# Interface variants of a minibinder against a PqqD family protein

The target was the HPr-rel-A system PqqD family protein from Bacteroidota.

Target sequence: MRIKPTIAINDNGFLFDPNTGESYTTNPVGREIVFHLKNGMQENEIKEEIRARYDVEEITLEKNMIDFFAMLKHYNLSEEKDK

Starting binder sequence: NNDDYFFQFLPFNKLVRKMLKMLYKEGLYDQFFRVYALPEGRKIIEKVNAAESKEEAKKYLREAAKVGGKEDFEFLIKNL

Predicted complex (target, then binder):
């Protein structure tokens, strides 16, 4: 999956969809996940990158990442990476 | 405490969503969120979000411009 290229991302971790006018906020880890998705990382690669860089509980990270990706899909902020 | 939301929807009203689209087209949307990230700016923008008219919204946009993002908020006041 990737973030749709039309989604605007702000330095403070805010996302804006200019087609719907809807806005979203992320915390610092969520902001990094968005950055990695924009750079073409796959979900498993992002998980490993965060685990390598942060001292976080594995189970907590997995739960939070599952919720994060589900929210992106729910709000139509993501698309499948075919090309 | 599970306050660490990786992701959260911001419930902006129809007028604020229109404002953000206008700012986005002008390349100004970023400063709106820099102001919103400040506690005092957030309070003022939440009043914009609660406004029942364009005139009431413009009142609070003038207040927000004093916190920061003056170009953004003055653009909105002129073109809203």
């Amino acid at each position: 999956m990737r973030i749709k290229p039309t989604i605007a991302i702000n330095d403070n971790g805010f996302l804006f969809d200019p087609n719907t006018g809807e806005s979203y906020t992320t915390n610092p880890v969520g902001r990094e996940i968005v950055f990695h998705l924009k750079n073409g990382m796959q979900e498993n690669e992002i998980k490993e990158e965060i685990r390598a860089r942060y001292d976080v509980e594995e189970i907590t990270l997995e739960k939070n990442m599952i919720d994060f990706f589900a929210m992106l899909k729910h709000y139509n902020l993501s698309e499948e990476k075919d090309k | 405490n599970n306050d660490d939301y990786f992701f959260q929807f911001l419930p902006f009203n129809k007028l604020v969503r229109k404002m953000l689209k206008m700012l986005y087209k002008e390349g100004l949307y970023d400063q709106f969120f820099r102001v919103y990230a400040l506690p005092e700016g957030r309070k003022i923008i939440e009043k914009v979000n609660a406004a029942e008219s364009k005139e009431e919204a413009k009142k609070y946009l003038r207040e927000a411009a004093k916190v920061g993002g003056k170009e953004d908020f003055e653009f909105l006041i002129k073109n809203l």

All structures and binding effects described here were predicted computationally, not measured.

## 1. R17Y/Y29I

The double mutant R17Y/Y29I was predicted to bind worse than the starting design, which remained the baseline. In the binder's first helix, Arg17 had rested against target Gly21 and Glu22, whereas tyrosine reached only Gly21. In the second helix, position 29 traded target Ala8 for Phe16. Removing a positive charge beside Glu22 may have been costly, although the two mutations were not separated.

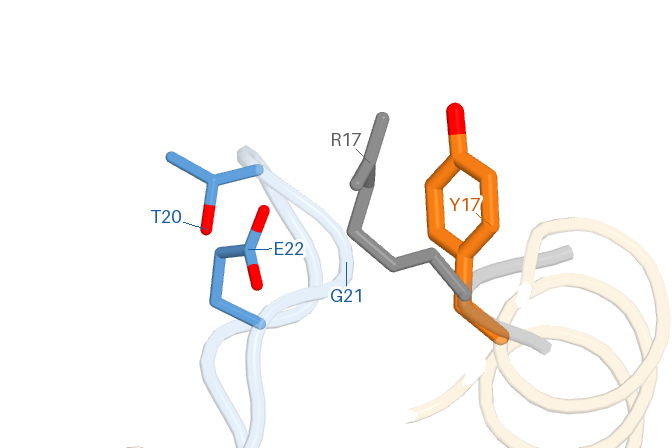
R17Y beside target Thr20, Gly21 and Glu22, with the old side chain in gray, the new one in orange and target residues in blue. In every panel, a dashed line is a polar contact in that particular model; a bond that most other predictions lack is treated as absent in the text.

## 2. F7V/K21Y/Y24F

Predicted binding was greatly reduced by F7V/K21Y/Y24F. Phe7, on the binder's short strand, had occupied a hydrophobic patch formed by target Tyr24, Phe68, Met71, Leu72, Tyr75 and Leu77. Binder Lys21 had touched target Gly21, and binder Tyr24 had covered target Ala8, Phe16 and Pro18. The variant could not be placed reliably, so an underfilled patch around Val7 was only one possible explanation.

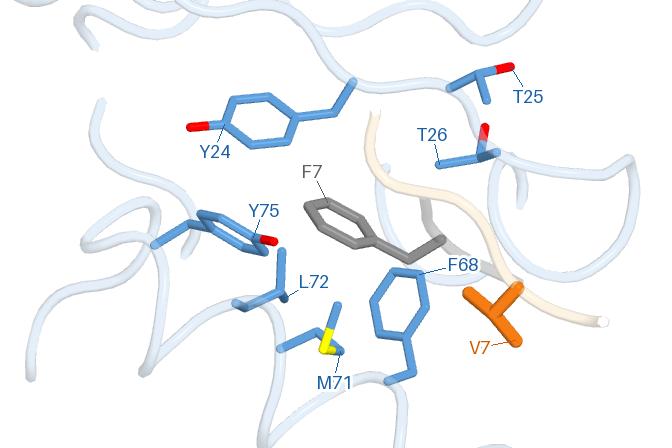
F7V, superimposed on the baseline pose, among target Tyr24, Phe68, Met71, Leu72 and Tyr75.

## 3. L10S

L10S alone ranked far below the baseline. Just past the strand, binder Leu10 had contacted target Phe14, Ser23, Tyr24 and Thr25, with a main-chain hydrogen bond to Ser23. No dependable complex emerged for the variant, but a small, polar serine would be unlikely to replace the nonpolar surface that leucine had buried.

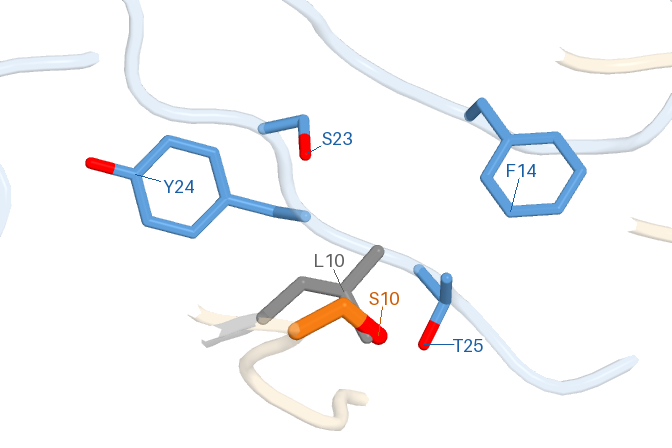
L10S with target Phe14, Ser23, Tyr24 and Thr25.

## 4. F9L/L10A/L20S

The predicted effect of F9L/L10A/L20S was negative. Besides shortening Leu10, this variant replaced binder Phe9, which had lain against target Glu22, Tyr24 and Tyr75, and first-helix Leu20, which had met target Phe16. All three side chains became smaller, suggesting lost hydrophobic contact, but the binding mode was uncertain and no one mutation could be blamed.

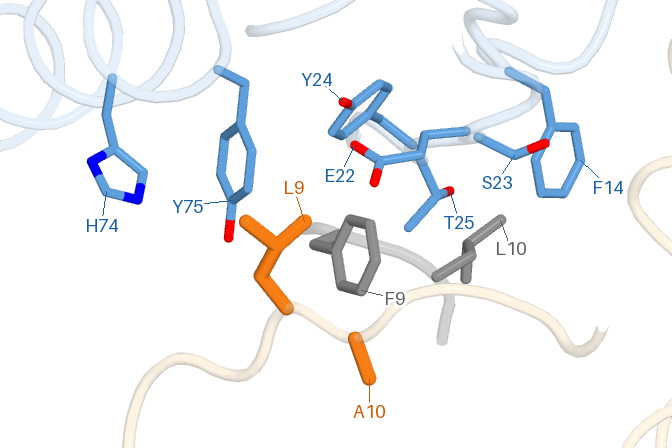
F9L and L10A, overlaid on the baseline pose, near target Phe14, Glu22, Tyr24 and Tyr75.

## 5. L10Y

With L10Y, the binder was predicted to bind much more weakly. Its position on the target was again unresolved. Tyrosine may have been too bulky or too polar for the space between target Phe14 and Thr25. Together with L10S, this suggested that the site selected for leucine's size and shape.

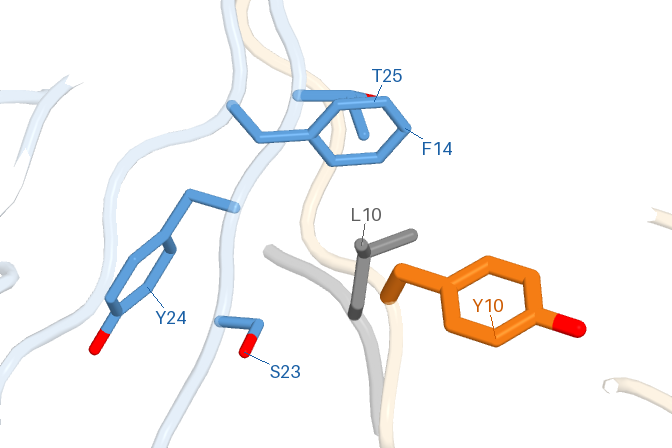
L10Y next to target Phe14, Ser23, Tyr24 and Thr25.

## 6. R17A/L20V

R17A/L20V ranked lower than the baseline. Both mutations shortened side chains on the binder's first helix. Alanine would lack arginine's reach and charge near target Glu22, and valine, which also suits helices less well than leucine, might fall short of target Phe16. Without a trustworthy model of the complex, both explanations stayed tentative.

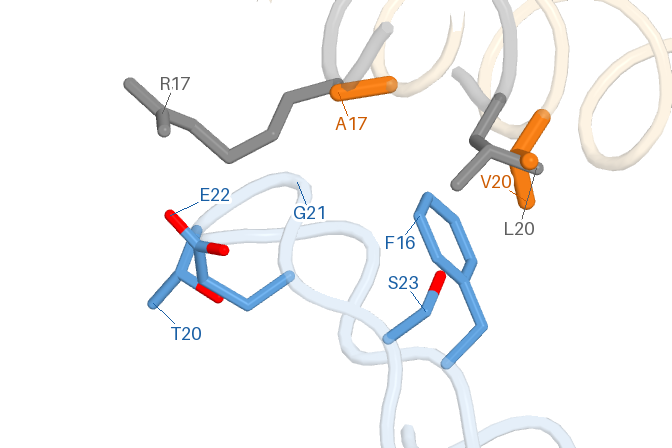
R17A and L20V opposite target Phe16, Gly21, Glu22 and Ser23.

## 7. F7I/R17S

The F7I/R17S variant was predicted to bind worse. Isoleucine kept binder position 7 hydrophobic but offered no ring to the aromatic patch around target Tyr24, Phe68 and Tyr75, while serine removed the charge near target Glu22. Either could have mattered, and the variant's placement was too uncertain to assign new contacts.

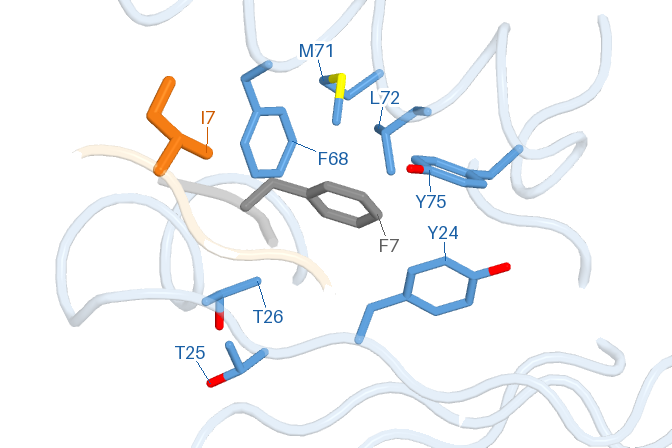
F7I, mapped onto the baseline pose, with target Tyr24, Phe68, Met71, Leu72 and Tyr75.

## 8. F6I/R17L/L20F

F6I/R17L/L20F had a strongly negative predicted effect. Binder Phe6, in the loop preceding the strand, had made a main-chain hydrogen bond with target Asn27 and nestled among target Val29, Gly30, Ile33, Leu61, Asn64 and Phe68. A β-branched isoleucine might fit this pocket poorly, but two first-helix contacts were altered as well, and no reliable structure was available to distinguish the effects.

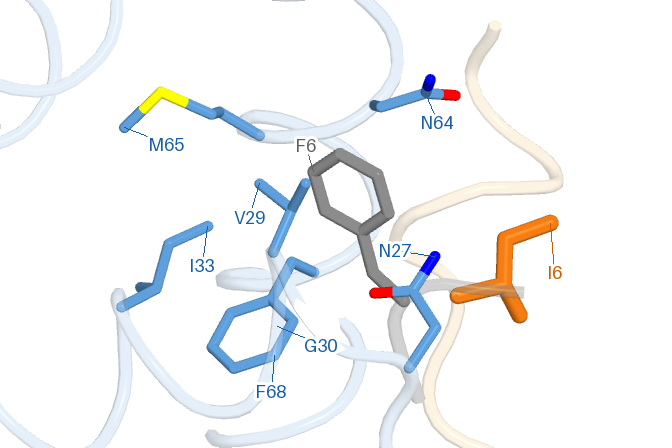
F6I, superimposed on the baseline pose, among target Asn27, Val29, Ile33, Asn64 and Phe68.

## 9. F9P

Predicted binding was greatly improved by F9P, and this variant became the baseline. Binder Pro9 retained contact with target Tyr24 and Tyr75 but not Glu22. Elsewhere, binder Tyr24 gained a hydrogen bond to the backbone of target Thr6, binder Phe7 and Phe33 reached target Thr26 and Asn10, respectively, and binder Phe6 lost target Ile33.

Proline restricts backbone rotation. It may therefore have held its neighbors, Gln8 and Leu10, in a shape suited to their main-chain pairing with target Thr25 and Ser23.

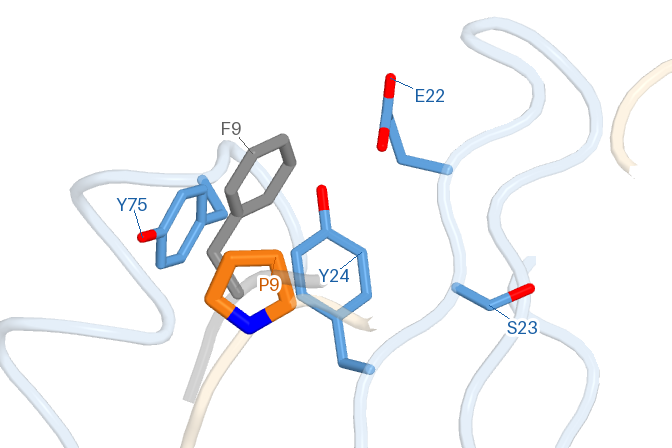
F9P beside target Glu22, Ser23, Tyr24 and Tyr75.

## 10. F6M/Q8R/L20Q

F6M/Q8R/L20Q ranked lower than the new baseline and was not retained. Binder Met6 preserved phenylalanine's contacts and added target Gly30 and Ile33, while Arg8 kept the backbone pairing with target Thr25 and also leaned against it. Binder Gln20 stayed on target Phe16 and hydrogen-bonded to Ser23, and binder Phe7 lost target Thr26. The contacts did not readily explain the decline, though placing a polar amide against Phe16 may have contributed.

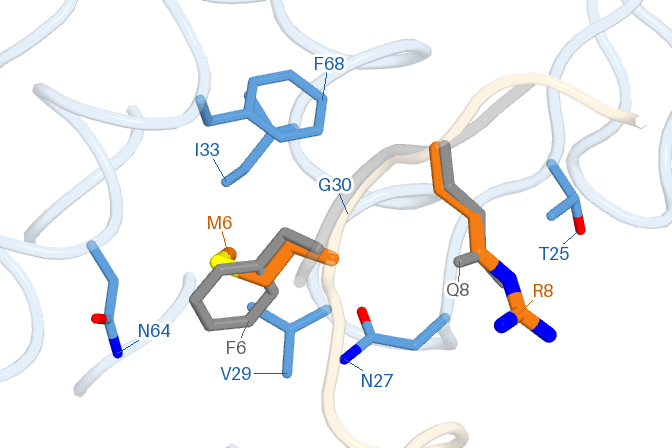
F6M and Q8R with target Thr25, Asn27, Gly30, Ile33 and Phe68.

## 11. Y5A/F6M

The Y5A/F6M variant was predicted to bind more tightly, and both mutations joined F9P in the baseline. Binder position 5 only grazed the target as either tyrosine or alanine. Met6 kept the contacts with target Asn27, Val29, Asn64 and Phe68 and added Gly30, while binder Phe7 and Arg17 lost their packing against target Thr26 and Glu22, respectively. Flexible methionine may have conformed better to the pocket, but its effect was not separated from that of Y5A.

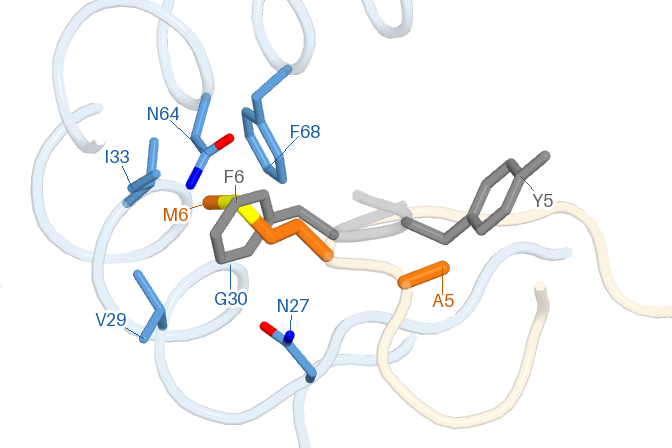
F6M and Y5A near target Asn27, Val29, Gly30, Asn64 and Phe68.

## 12. Q8R/K21S/Y36L

Predicted binding was essentially unchanged by Q8R/K21S/Y36L, so the baseline was kept. Binder Arg8 engaged target Thr25 as glutamine had, and Leu36, in the second helix, took tyrosine's place against target Phe14. Ser21 gave up target Gly21 and only brushed Phe16, and binder Phe33 lost target Ser23. The three positions appeared tolerant of these residues, unless opposing effects had canceled.

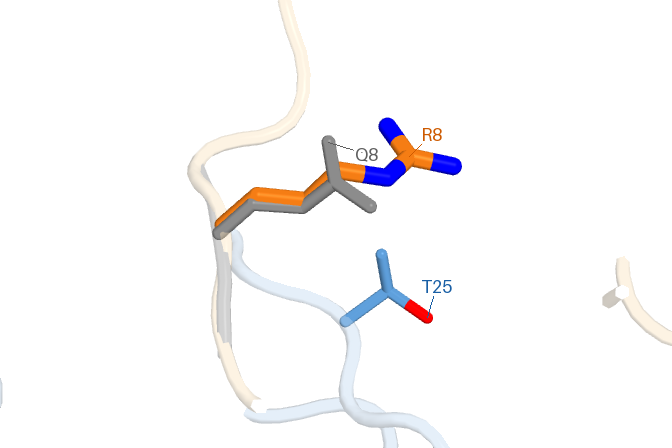
Q8R alongside target Thr25.

## 13. Y29L

Y29L ranked about level with the baseline and was not adopted. Binder Leu29 contacted target Phe16 in place of Ala8. Binder Phe33 lost its own contact with Phe16, and two hydrogen bonds involving backbone atoms disappeared, from binder Tyr24 to target Thr6 and from binder Asp30 to target Asn10. The new hydrophobic contact may have roughly offset these losses.

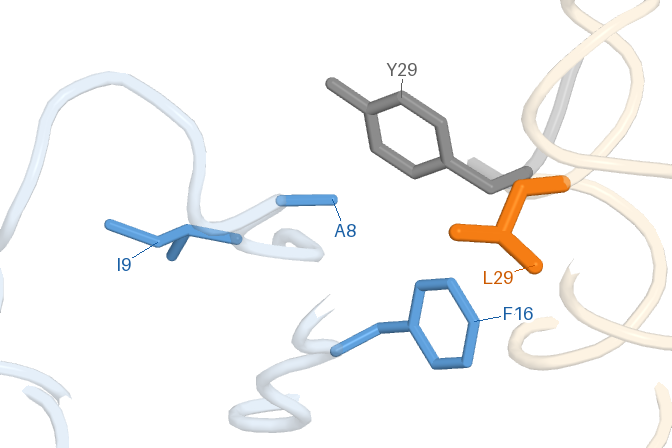
Y29L near target Ala8, Ile9 and Phe16.

## 14. L20W

The single mutant L20W was predicted to bind far worse. Tryptophan still touched target Phe16, but binder Tyr24 and Asp30 lost their hydrogen bonds to target Thr6 and Asn10. New contacts from binder Ala5 to target Asn27 and from binder Arg17 to target Glu22 did not compensate. The large indole ring plausibly wedged the binder's helices out of position on the target's strands.

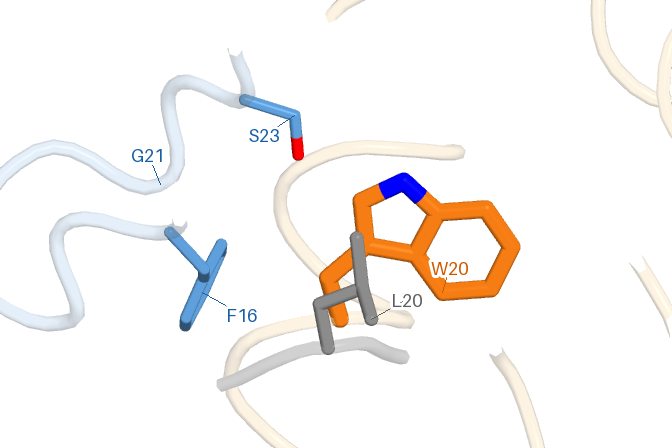
L20W with target Phe16, Gly21 and Ser23.

## 15. M6W/K21F/F33L

M6W/K21F/F33L sharply reduced predicted binding. Binder Trp6 reached target Ile33 and Leu61 but lost Gly30, and Phe21 met target Phe16 and Pro18 instead of Gly21. Binder Leu33 kept target Asn10 and Phe14 but no longer spanned Phe16 and Ser23. The backbone-mediated hydrogen bonds to target Thr6 and Asn10 were lost, as was the contact of binder Ala37 with target Asn12. Crowding by the new rings and reduced coverage at position 33 were both possible causes.

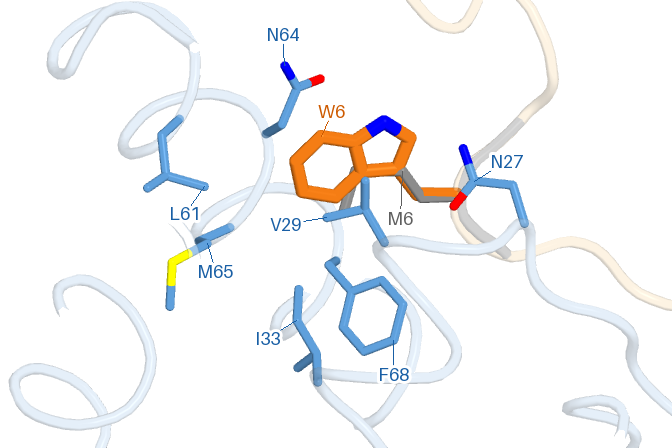
M6W among target Asn27, Val29, Ile33, Leu61, Asn64 and Phe68.

## 16. A5D/F33S

A5D/F33S ranked much lower than the baseline. Binder Asp5 stayed peripheral, while Ser33 hydrogen-bonded to target Asn10 and touched Phe14 but left Phe16 and Ser23. A hydrogen bond to target Asn27 shifted from binder Asp4 to Asp3, binder Gln8 stopped packing against target Thr25, and binder Tyr24 lost its bond to target Thr6. Removal of the broad aromatic contact seemed the likelier cause, although the added charge could not be excluded.

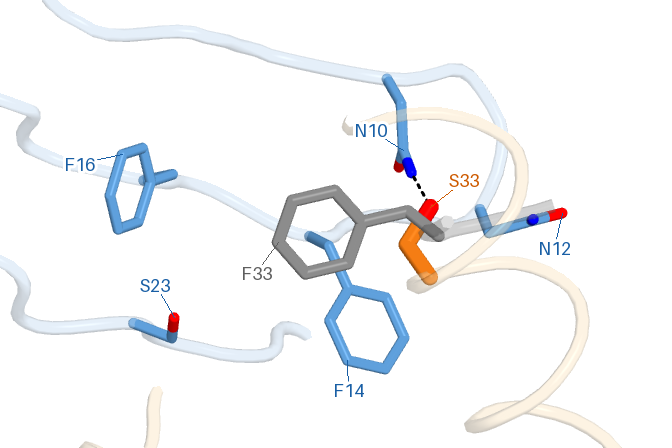
F33S opposite target Asn10, Asn12, Phe14, Phe16 and Ser23.

## 17. F12G

For F12G, the predicted effect was strongly negative. Binder Phe12, in the loop between the strand and the first helix, had rested on target Ser23, whereas glycine made no persistent contact. Binder Tyr24 also lost its bond to target Thr6, and Asp30 and Phe33 each lost an interaction with target Asn10. These wider changes suggested that phenylalanine helped orient the helices, and that glycine left the loop too flexible.

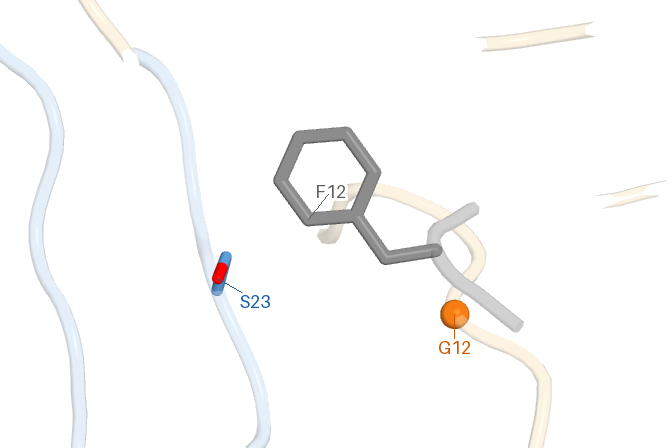
F12G next to target Ser23.

## 18. Y29L/R34D/D72A

Y29L/R34D/D72A was predicted to bind better and became the baseline. In the binder's second helix, Arg34 had only skimmed target Asn10 and Asn12, whereas Asp34 hydrogen-bonded to both. Leu29 again exchanged target Ala8 for Phe16, and binder Asp30 lost its backbone-mediated bond to Asn10. Position 72, in the fifth helix, had no stable target contact before or after.

Because Y29L alone had been neutral and a carboxylate readily accepts hydrogen bonds from asparagine, R34D was a plausible contributor. It was not, however, tested apart from the other two mutations.

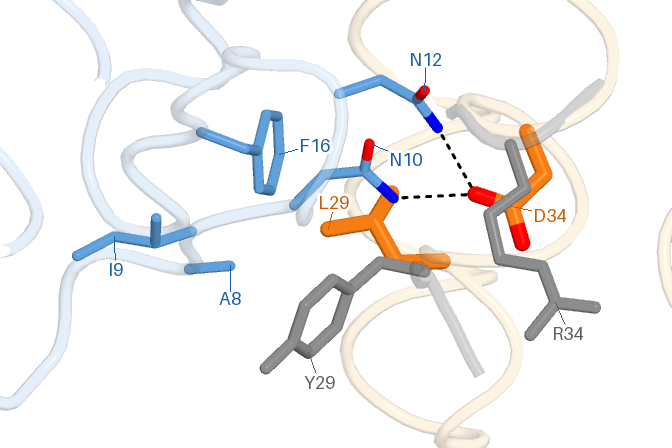
R34D and Y29L with target Ala8, Asn10, Asn12 and Phe16.

## Final design and target preferences

Variant 18 was the best design overall and was predicted to bind far better than the starting sequence, with a confidently modelled interface. It carried Y5A/F6M/F9P/Y29L/R34D/D72A.

Final binder sequence: NNDDAMFQPLPFNKLVRKMLKMLYKEGLLDQFFDVYALPEGRKIIEKVNAAESKEEAKKYLREAAKVGGKEAFEFLIKNL

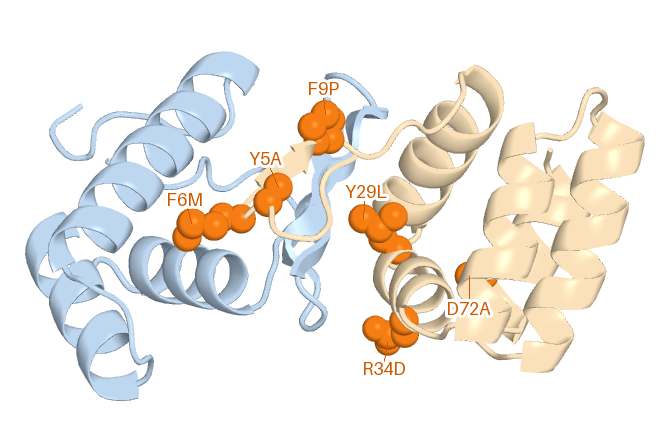
The whole final complex, with the target in pale blue, the binder in pale orange and side chains that differ from the start as orange spheres.

The predictions favored an extended binder segment whose backbone at positions 6, 8 and 10 paired with target Asn27, Thr25 and Ser23. Along it, they favored methionine or phenylalanine at position 6 for the pocket between the target's helices, phenylalanine at 7 for the adjacent aromatic patch, and leucine at 10 beside target Phe14. Proline at 9 gave the clearest gain, and Phe12 appeared to support the following loop.

On the binder's helices, the preferred pattern covered target Phe14 and Phe16 with a medium-sized hydrophobic residue at position 20 and aromatic rings at 24 and 33. Polar contacts bordered this patch in the final model: binder Arg17 formed a salt bridge with target Glu22, binder Tyr24 bonded to the backbone of target Thr6, and binder Asp30 and Asp34 engaged target Asn10, with Asp34 also reaching Asn12. Binder positions 8, 29 and 36 seemed more permissive.

The predictions argued most directly against serine or tyrosine at binder position 10, glycine at 12 and tryptophan at 20. Less certainly, because the evidence came from combined mutations, they disfavored β-branched residues at 6 or 7, loss of Arg17, smaller or polar residues at 20, and removal of the aromatic ring at 33.